# Designing a minibinder against a helical face of inosine monophosphate dehydrogenase

The surface our binder covers is mostly helical, with exposed hydrophobic side chains bordered by charged ones. It belongs to a Cellvibrionales protein annotated as inosine monophosphate dehydrogenase, possibly one domain of it.

Target sequence: MLGSVDIKDHMAKNPVTISPDAPLSDAVSSILRHKISGLCVVDNNKKLLGVLSELDCLKGFMAATYNSASIGNVSDYMTTEVDVVDVHENIINVANDMMSKSQRRRPVIQDGKLIGQISCRQLLYAVEEFSSNASYA

Starting 90-residue minibinder: DEEDEEDEEAVKKFIKLLKKQPKDPEQKKMIKYIAYLFMKFIYREQNPDFDDDDEFDKEKFDLSAEEAIEFLEKNEDLLKKLMKFVMKNN

Every structure and binding outcome here is computed, with nothing measured. Each round edits the binder's best version so far, the working design.

## Round 1

We try F14E, Q27R, I34A and F56L. Binder F14 lies against target F61, M62, T65 and Y66, and I34 against target L58 and F61. Binder Q27 grazes target I71, while F56 makes no lasting contact. Does predicted binding drop?

Yes, it drops, and the starting design stays. No reliable complex emerges. Charging one hydrophobic contact and shrinking another probably hurts, though we cannot single out an edit.

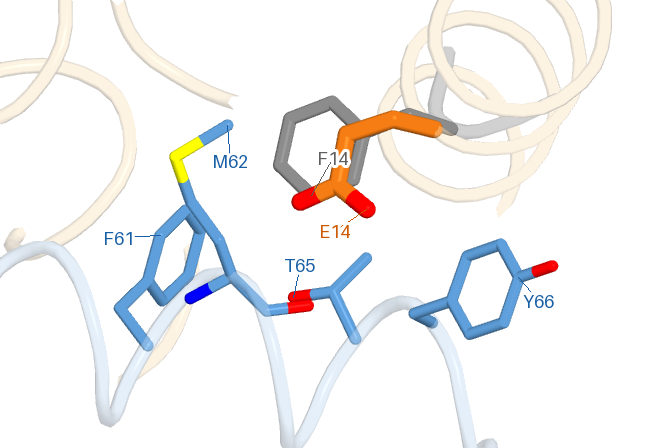
Binder F14E beside target F61, M62, T65 and Y66, with the old side chain gray, the new one orange and target residues blue. Each close-up shows one of several predicted models, with close polar atoms joined by dashes; a bond that most other predictions lack is treated as absent in the text.

## Round 2

Binder L37, in helix 2, rests on target V28 and E54. Is L37V a help, a hindrance or neither?

A help, by prediction, so L37V enters the working design. Valine meets target L58, while binder Y33 gains target C57, F61 and a hydrogen bond to the E54 backbone. Binder L18 and M30 lose some contacts, but the shorter side chain may let Y33 settle closer.

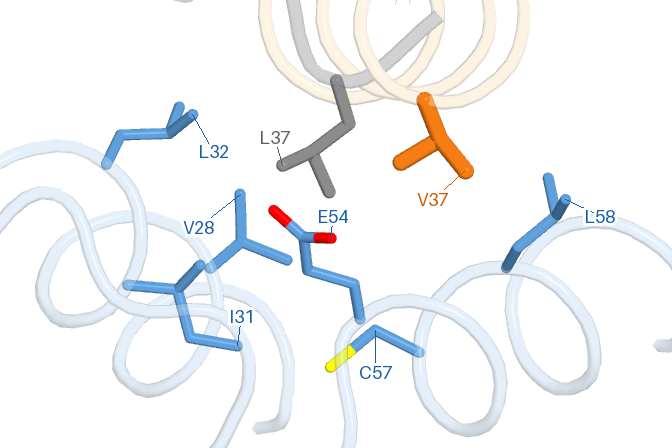
Binder L37V with target V28, I31, L32, E54, C57 and L58.

## Round 3

Binder F85, in helix 4, leans on target L55. After F85L, how well does this binder bind?

Probably about as well as before, so we retain F85. Leucine only brushes target L55, suggesting that this contact needs no ring.

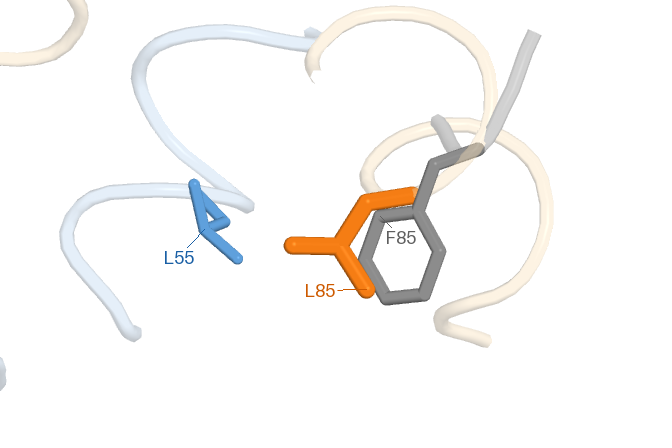
Binder F85L beside target L55.

## Round 4

In helix 2, binder E26 hydrogen-bonds to target S25, and Q27 skims target I71. Does binding rise after E26R and Q27H?

No, it is predicted to fall, and both are discarded. Neither new residue holds a contact. Losing the serine hydrogen bond may contribute, though the two edits cannot be separated.

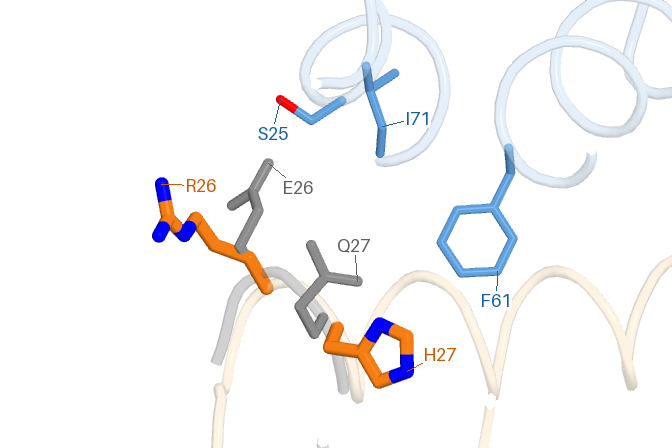
Binder E26R and Q27H near target S25, F61 and I71.

## Round 5

Binder K58, in a loop, just reaches target K35. Would you keep K58Y or drop it?

Either way, predicted binding hardly shifts, and lysine stays. Tyrosine lies against target L32, but binder E55 loses its salt bridge to target K35. Gains and losses may cancel.

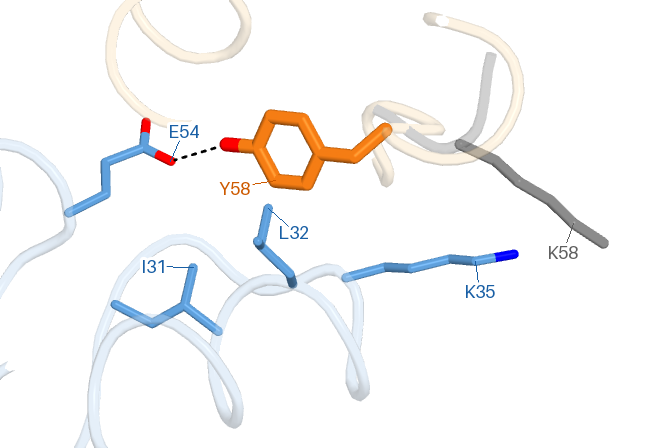
Binder K58Y with target I31, L32, K35 and E54.

## Round 6

Now come Y33I, Y36F, F61H and N89T. Binder Y33 spans target V28, L32, E54, C57 and F61. Binder Y36 and the binder's own F61 touch target L32, while N89 has no regular partner. Would this variant hold on more firmly?

No, far less firmly in the prediction, and we reject it. No dependable pose is found. Isoleucine may be unable to cover the ring's broad footprint, but the other edits could contribute.

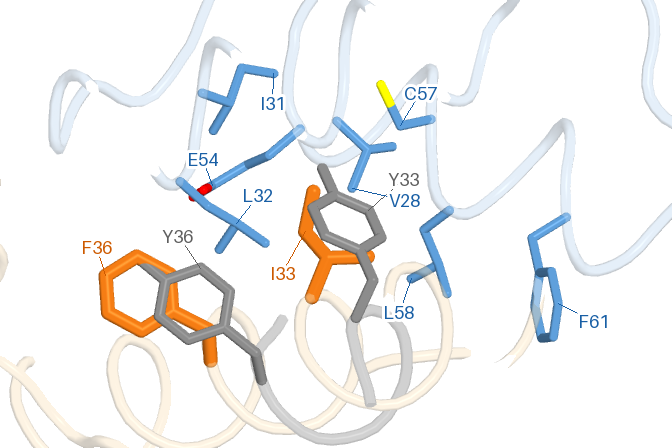
Binder Y33I and Y36F with target V28, I31, L32, E54, C57, L58 and F61.

## Round 7

Y33R replaces the same ring, and E55M replaces the binder's salt-bridge partner for target K35. Does binding drop?

Yes, predicted binding drops sharply, so neither is kept. The complex becomes uncertain. Arginine plausibly puts a charge among hydrophobic side chains, while methionine cannot form the salt bridge.

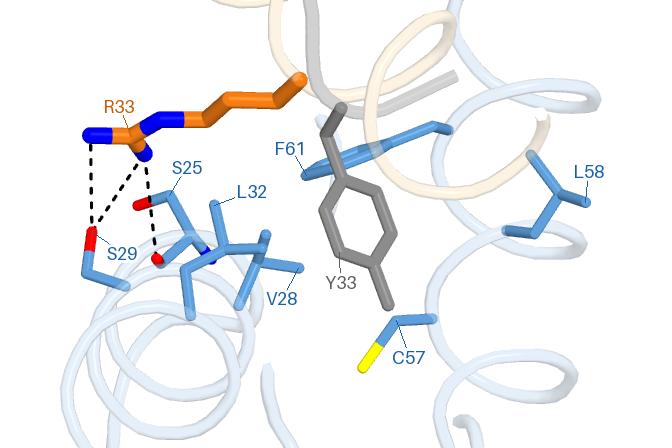
Binder Y33R near target V28, L32, C57, L58 and F61.

## Round 8

Consider A10G, E26D, V37G and D57A. The backbone of binder A10 hydrogen-bonds to target Y66, E26 bonds to target S25, V37 touches target L58, and D57 has no stable partner. What is your verdict?

A large predicted hindrance, and the set is discarded. The binder cannot be placed reliably. Two glycines may loosen its helices, and V37G also strips away a hydrophobic contact.

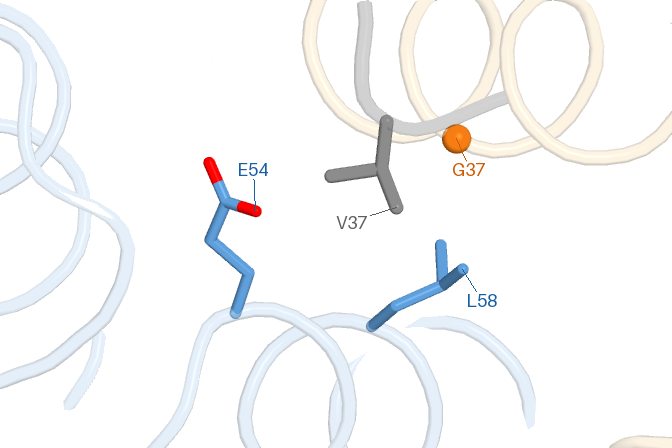
Binder V37G beside target E54 and L58.

## Round 9

Y33T changes the ring spanning target V28 to F61, and F61I changes a binder loop residue resting on target L32. How well does the binder bind now?

Probably far less well, so the working design stands. Again there is no trustworthy pose. Three non-aromatic replacements at binder position 33 have now fared badly, suggesting that a ring matters, though each had companions.

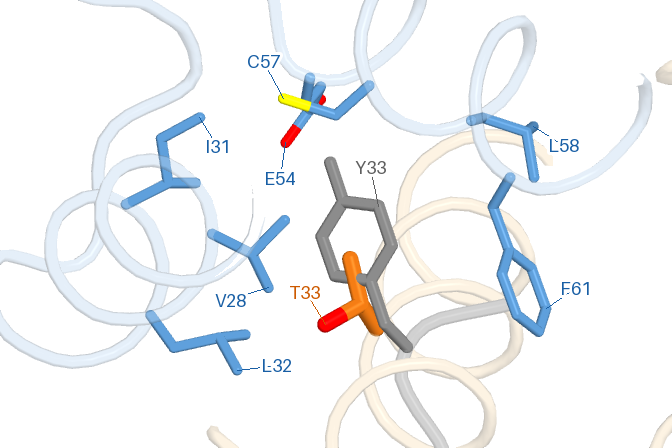
Binder Y33T with target V28, I31, L32, E54, C57, L58 and F61.

## Round 10

Binder I34, in helix 2, sits against target L58 and F61. Does binding rise after I34W?

No, it falls steeply in the model, and isoleucine stays. Tryptophan keeps both partners and adds target M62, yet binder Y33, K40 and D52 each lose a contact. Its bulk may displace its neighbours, although the contacts alone hardly explain so large a fall.

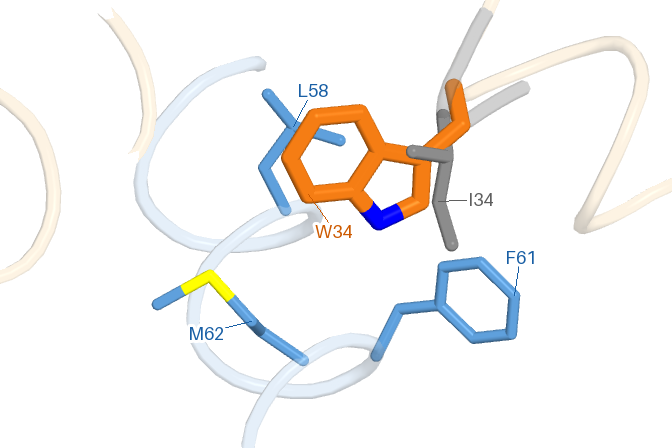
Binder I34W against target L58, F61 and M62.

## Round 11

Binder K40, in helix 2, forms a salt bridge with target E54. Is K40R worth keeping?

Predicted binding is much the same either way, so we retain lysine. Arginine makes the same bridge, suggesting that either positive side chain serves.

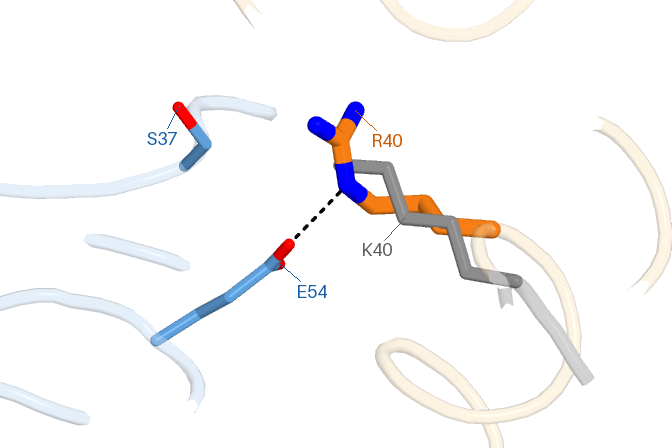
Binder K40R near target S37 and E54.

## Round 12

Y33F removes the hydroxyl from the binder tyrosine that bonds to the target's E54 backbone. D51G removes a loop aspartate paired with target R121. Would the binder hold on more firmly?

No, about as firmly as before by prediction, and neither is adopted. Phenylalanine covers target V28, L32, E54, C57 and L58, while glycine scarcely reaches R121. The hydrogen bond and salt bridge both look dispensable, though a new bridge from binder R44 to target E54 may compensate.

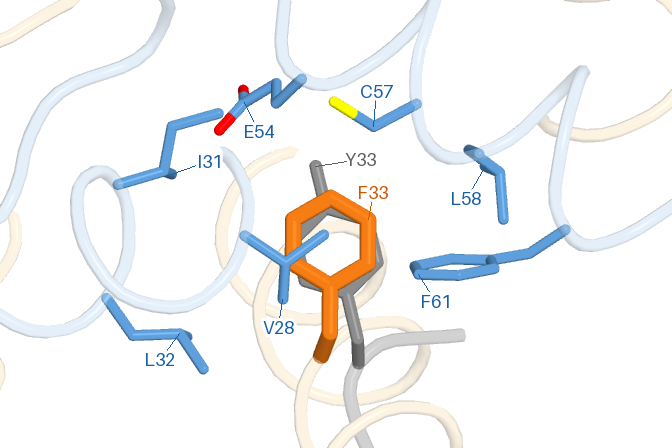
Binder Y33F with target V28, I31, L32, E54, C57, L58 and F61.

## Round 13

Next are L17Y, E26S, Y36P and F61W. Binder L17 touches target T65 and Y66, E26 bonds to target S25, and binder Y36 and F61 meet target L32. Does binding drop?

Yes, the predicted drop is large, and we discard them. No convincing complex forms. Proline within helix 2 is a natural suspect, but the two enlarged side chains could also interfere.

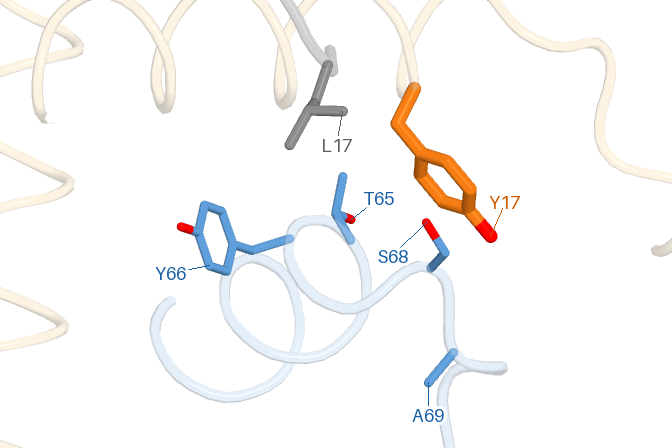
Binder L17Y near target T65, Y66, S68 and A69.

## Round 14

We combine M30F, Y33F, K58Y and V86I. Binder M30 touches target F61 and I71, Y33 spans the patch around target V28, K58 grazes target K35, and V86 meets target L58 and K59. Help, hindrance or neither?

A predicted help, and all four carry forward. Binder F30 adds target L24, S25 and V28, while F33 reaches target L58. Binder Y58 skims target L32, and I86 keeps valine's partners. The wider hydrophobic coverage by F30 is a plausible reason, but no variant isolates it.

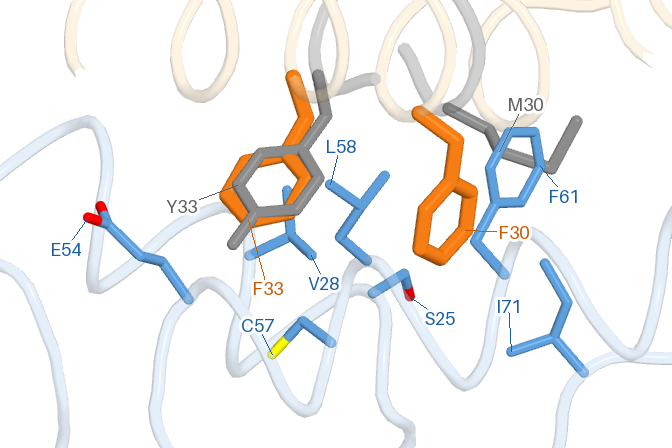
Binder Y33F and M30F with target S25, V28, E54, C57, L58, F61 and I71.

## Round 15

Binder Y36, in helix 2, rests on target L32. After Y36Q, how well does it bind?

Probably better than before, and Y36Q joins the working design. Glutamine hardly contacts L32, but binder Y58 now lies against target I31 and L32, and binder F56 forms a backbone hydrogen bond with target K35. A slimmer side chain that still suits a helix seems to make room for the loop.

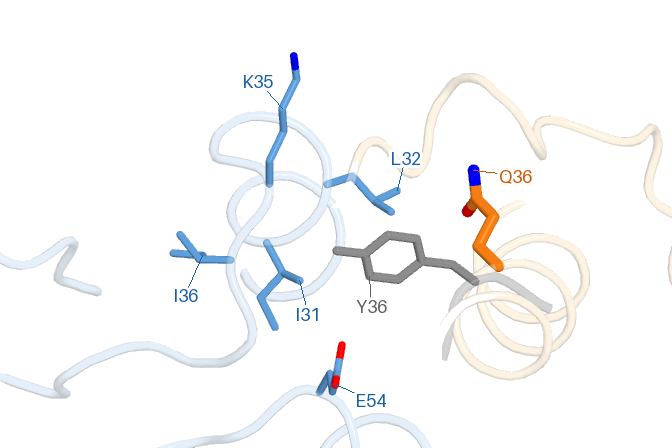
Binder Y36Q with target I31, L32, K35, I36 and E54.

## Round 16

Take K29S, R44K, D53T and Y58F. Binder K29 touches target V28 and bonds to S29, while R44 has no consistent partner. Binder D53 pairs with target R105 and S119. Binder Y58 contacts target I31, L32 and K35, and hydrogen-bonds to E54 and the I36 backbone. Does binding rise?

No, predicted binding falls a long way, and all four are rejected. Binder F58 retains only target L32, T53 loses the salt bridge, S29 loses the hydrogen bond, and K44 sits near the like-charged target R104. The combined loss of polar contacts is the likely cost.

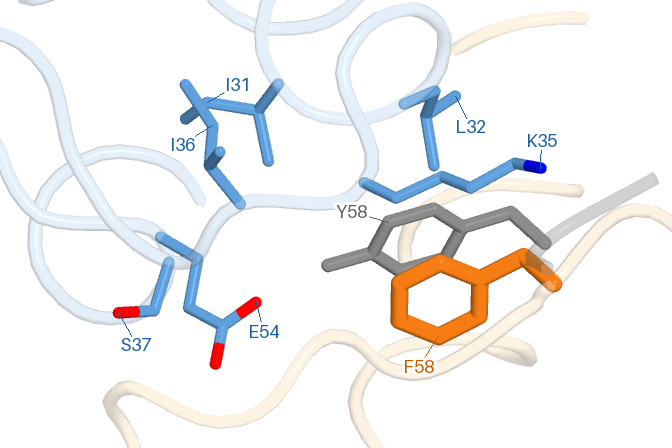
Binder Y58F with target I31, L32, K35, I36, S37 and E54.

## Round 17

In helix 4, binder L82 only grazes target L58, and F85 rests on target L55. Would you keep L82F with F85L?

Keep them, since predicted binding improves. Binder F82 settles against target L58, L85 retains L55, and binder I86 and M87 gain target M62. F85L alone was neutral earlier, hinting that the new ring helps, though the pair may act together.

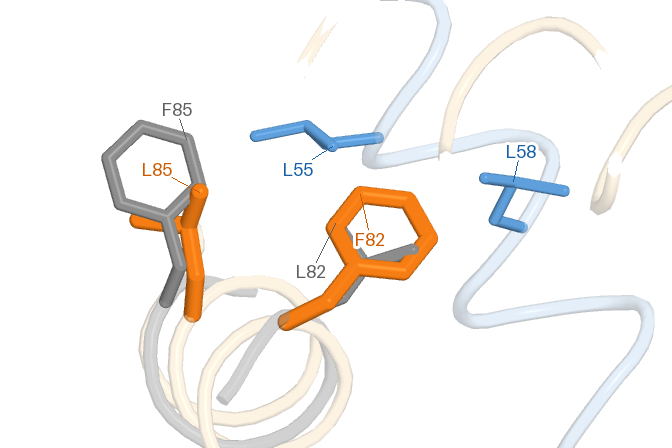
Binder L82F and F85L beside target L55 and L58.

## What this target wants

The best design comes from round 17 and is predicted to bind far better than the start. It carries M30F, Y33F, Y36Q, L37V, K58Y, L82F, F85L and V86I.

Final sequence: DEEDEEDEEAVKKFIKLLKKQPKDPEQKKFIKFIAQVFMKFIYREQNPDFDDDDEFDYEKFDLSAEEAIEFLEKNEDLLKKFMKLIMKNN

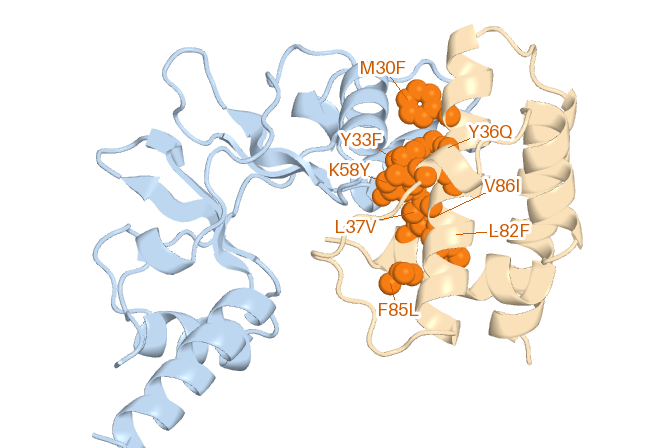
The final complex, with the target pale blue, the binder pale orange and side chains that differ from the start as orange spheres.

The predictions favor a hydrophobic centre: rings at binder positions 30 and 33 over target V28 and its neighbours, and compact I34 and V37 against target L58. On either side, binder F14 and L17 cover target T65 and Y66, while hydrophobic positions 82, 85 and 86 cover target L55, L58 and M62.

Around that centre, they favor a positive charge at binder position 40 for target E54, and an acidic loop facing target R104, R105 and R121. Tyrosine at binder position 58 appears to work best with glutamine at 36 leaving it room.

They argue against tryptophan at binder position 34. Less certainly, because the edits came in groups, they disfavor losing the ring at 33, charging position 14, putting glycine or proline in the contact helices, and removing several polar contacts at once.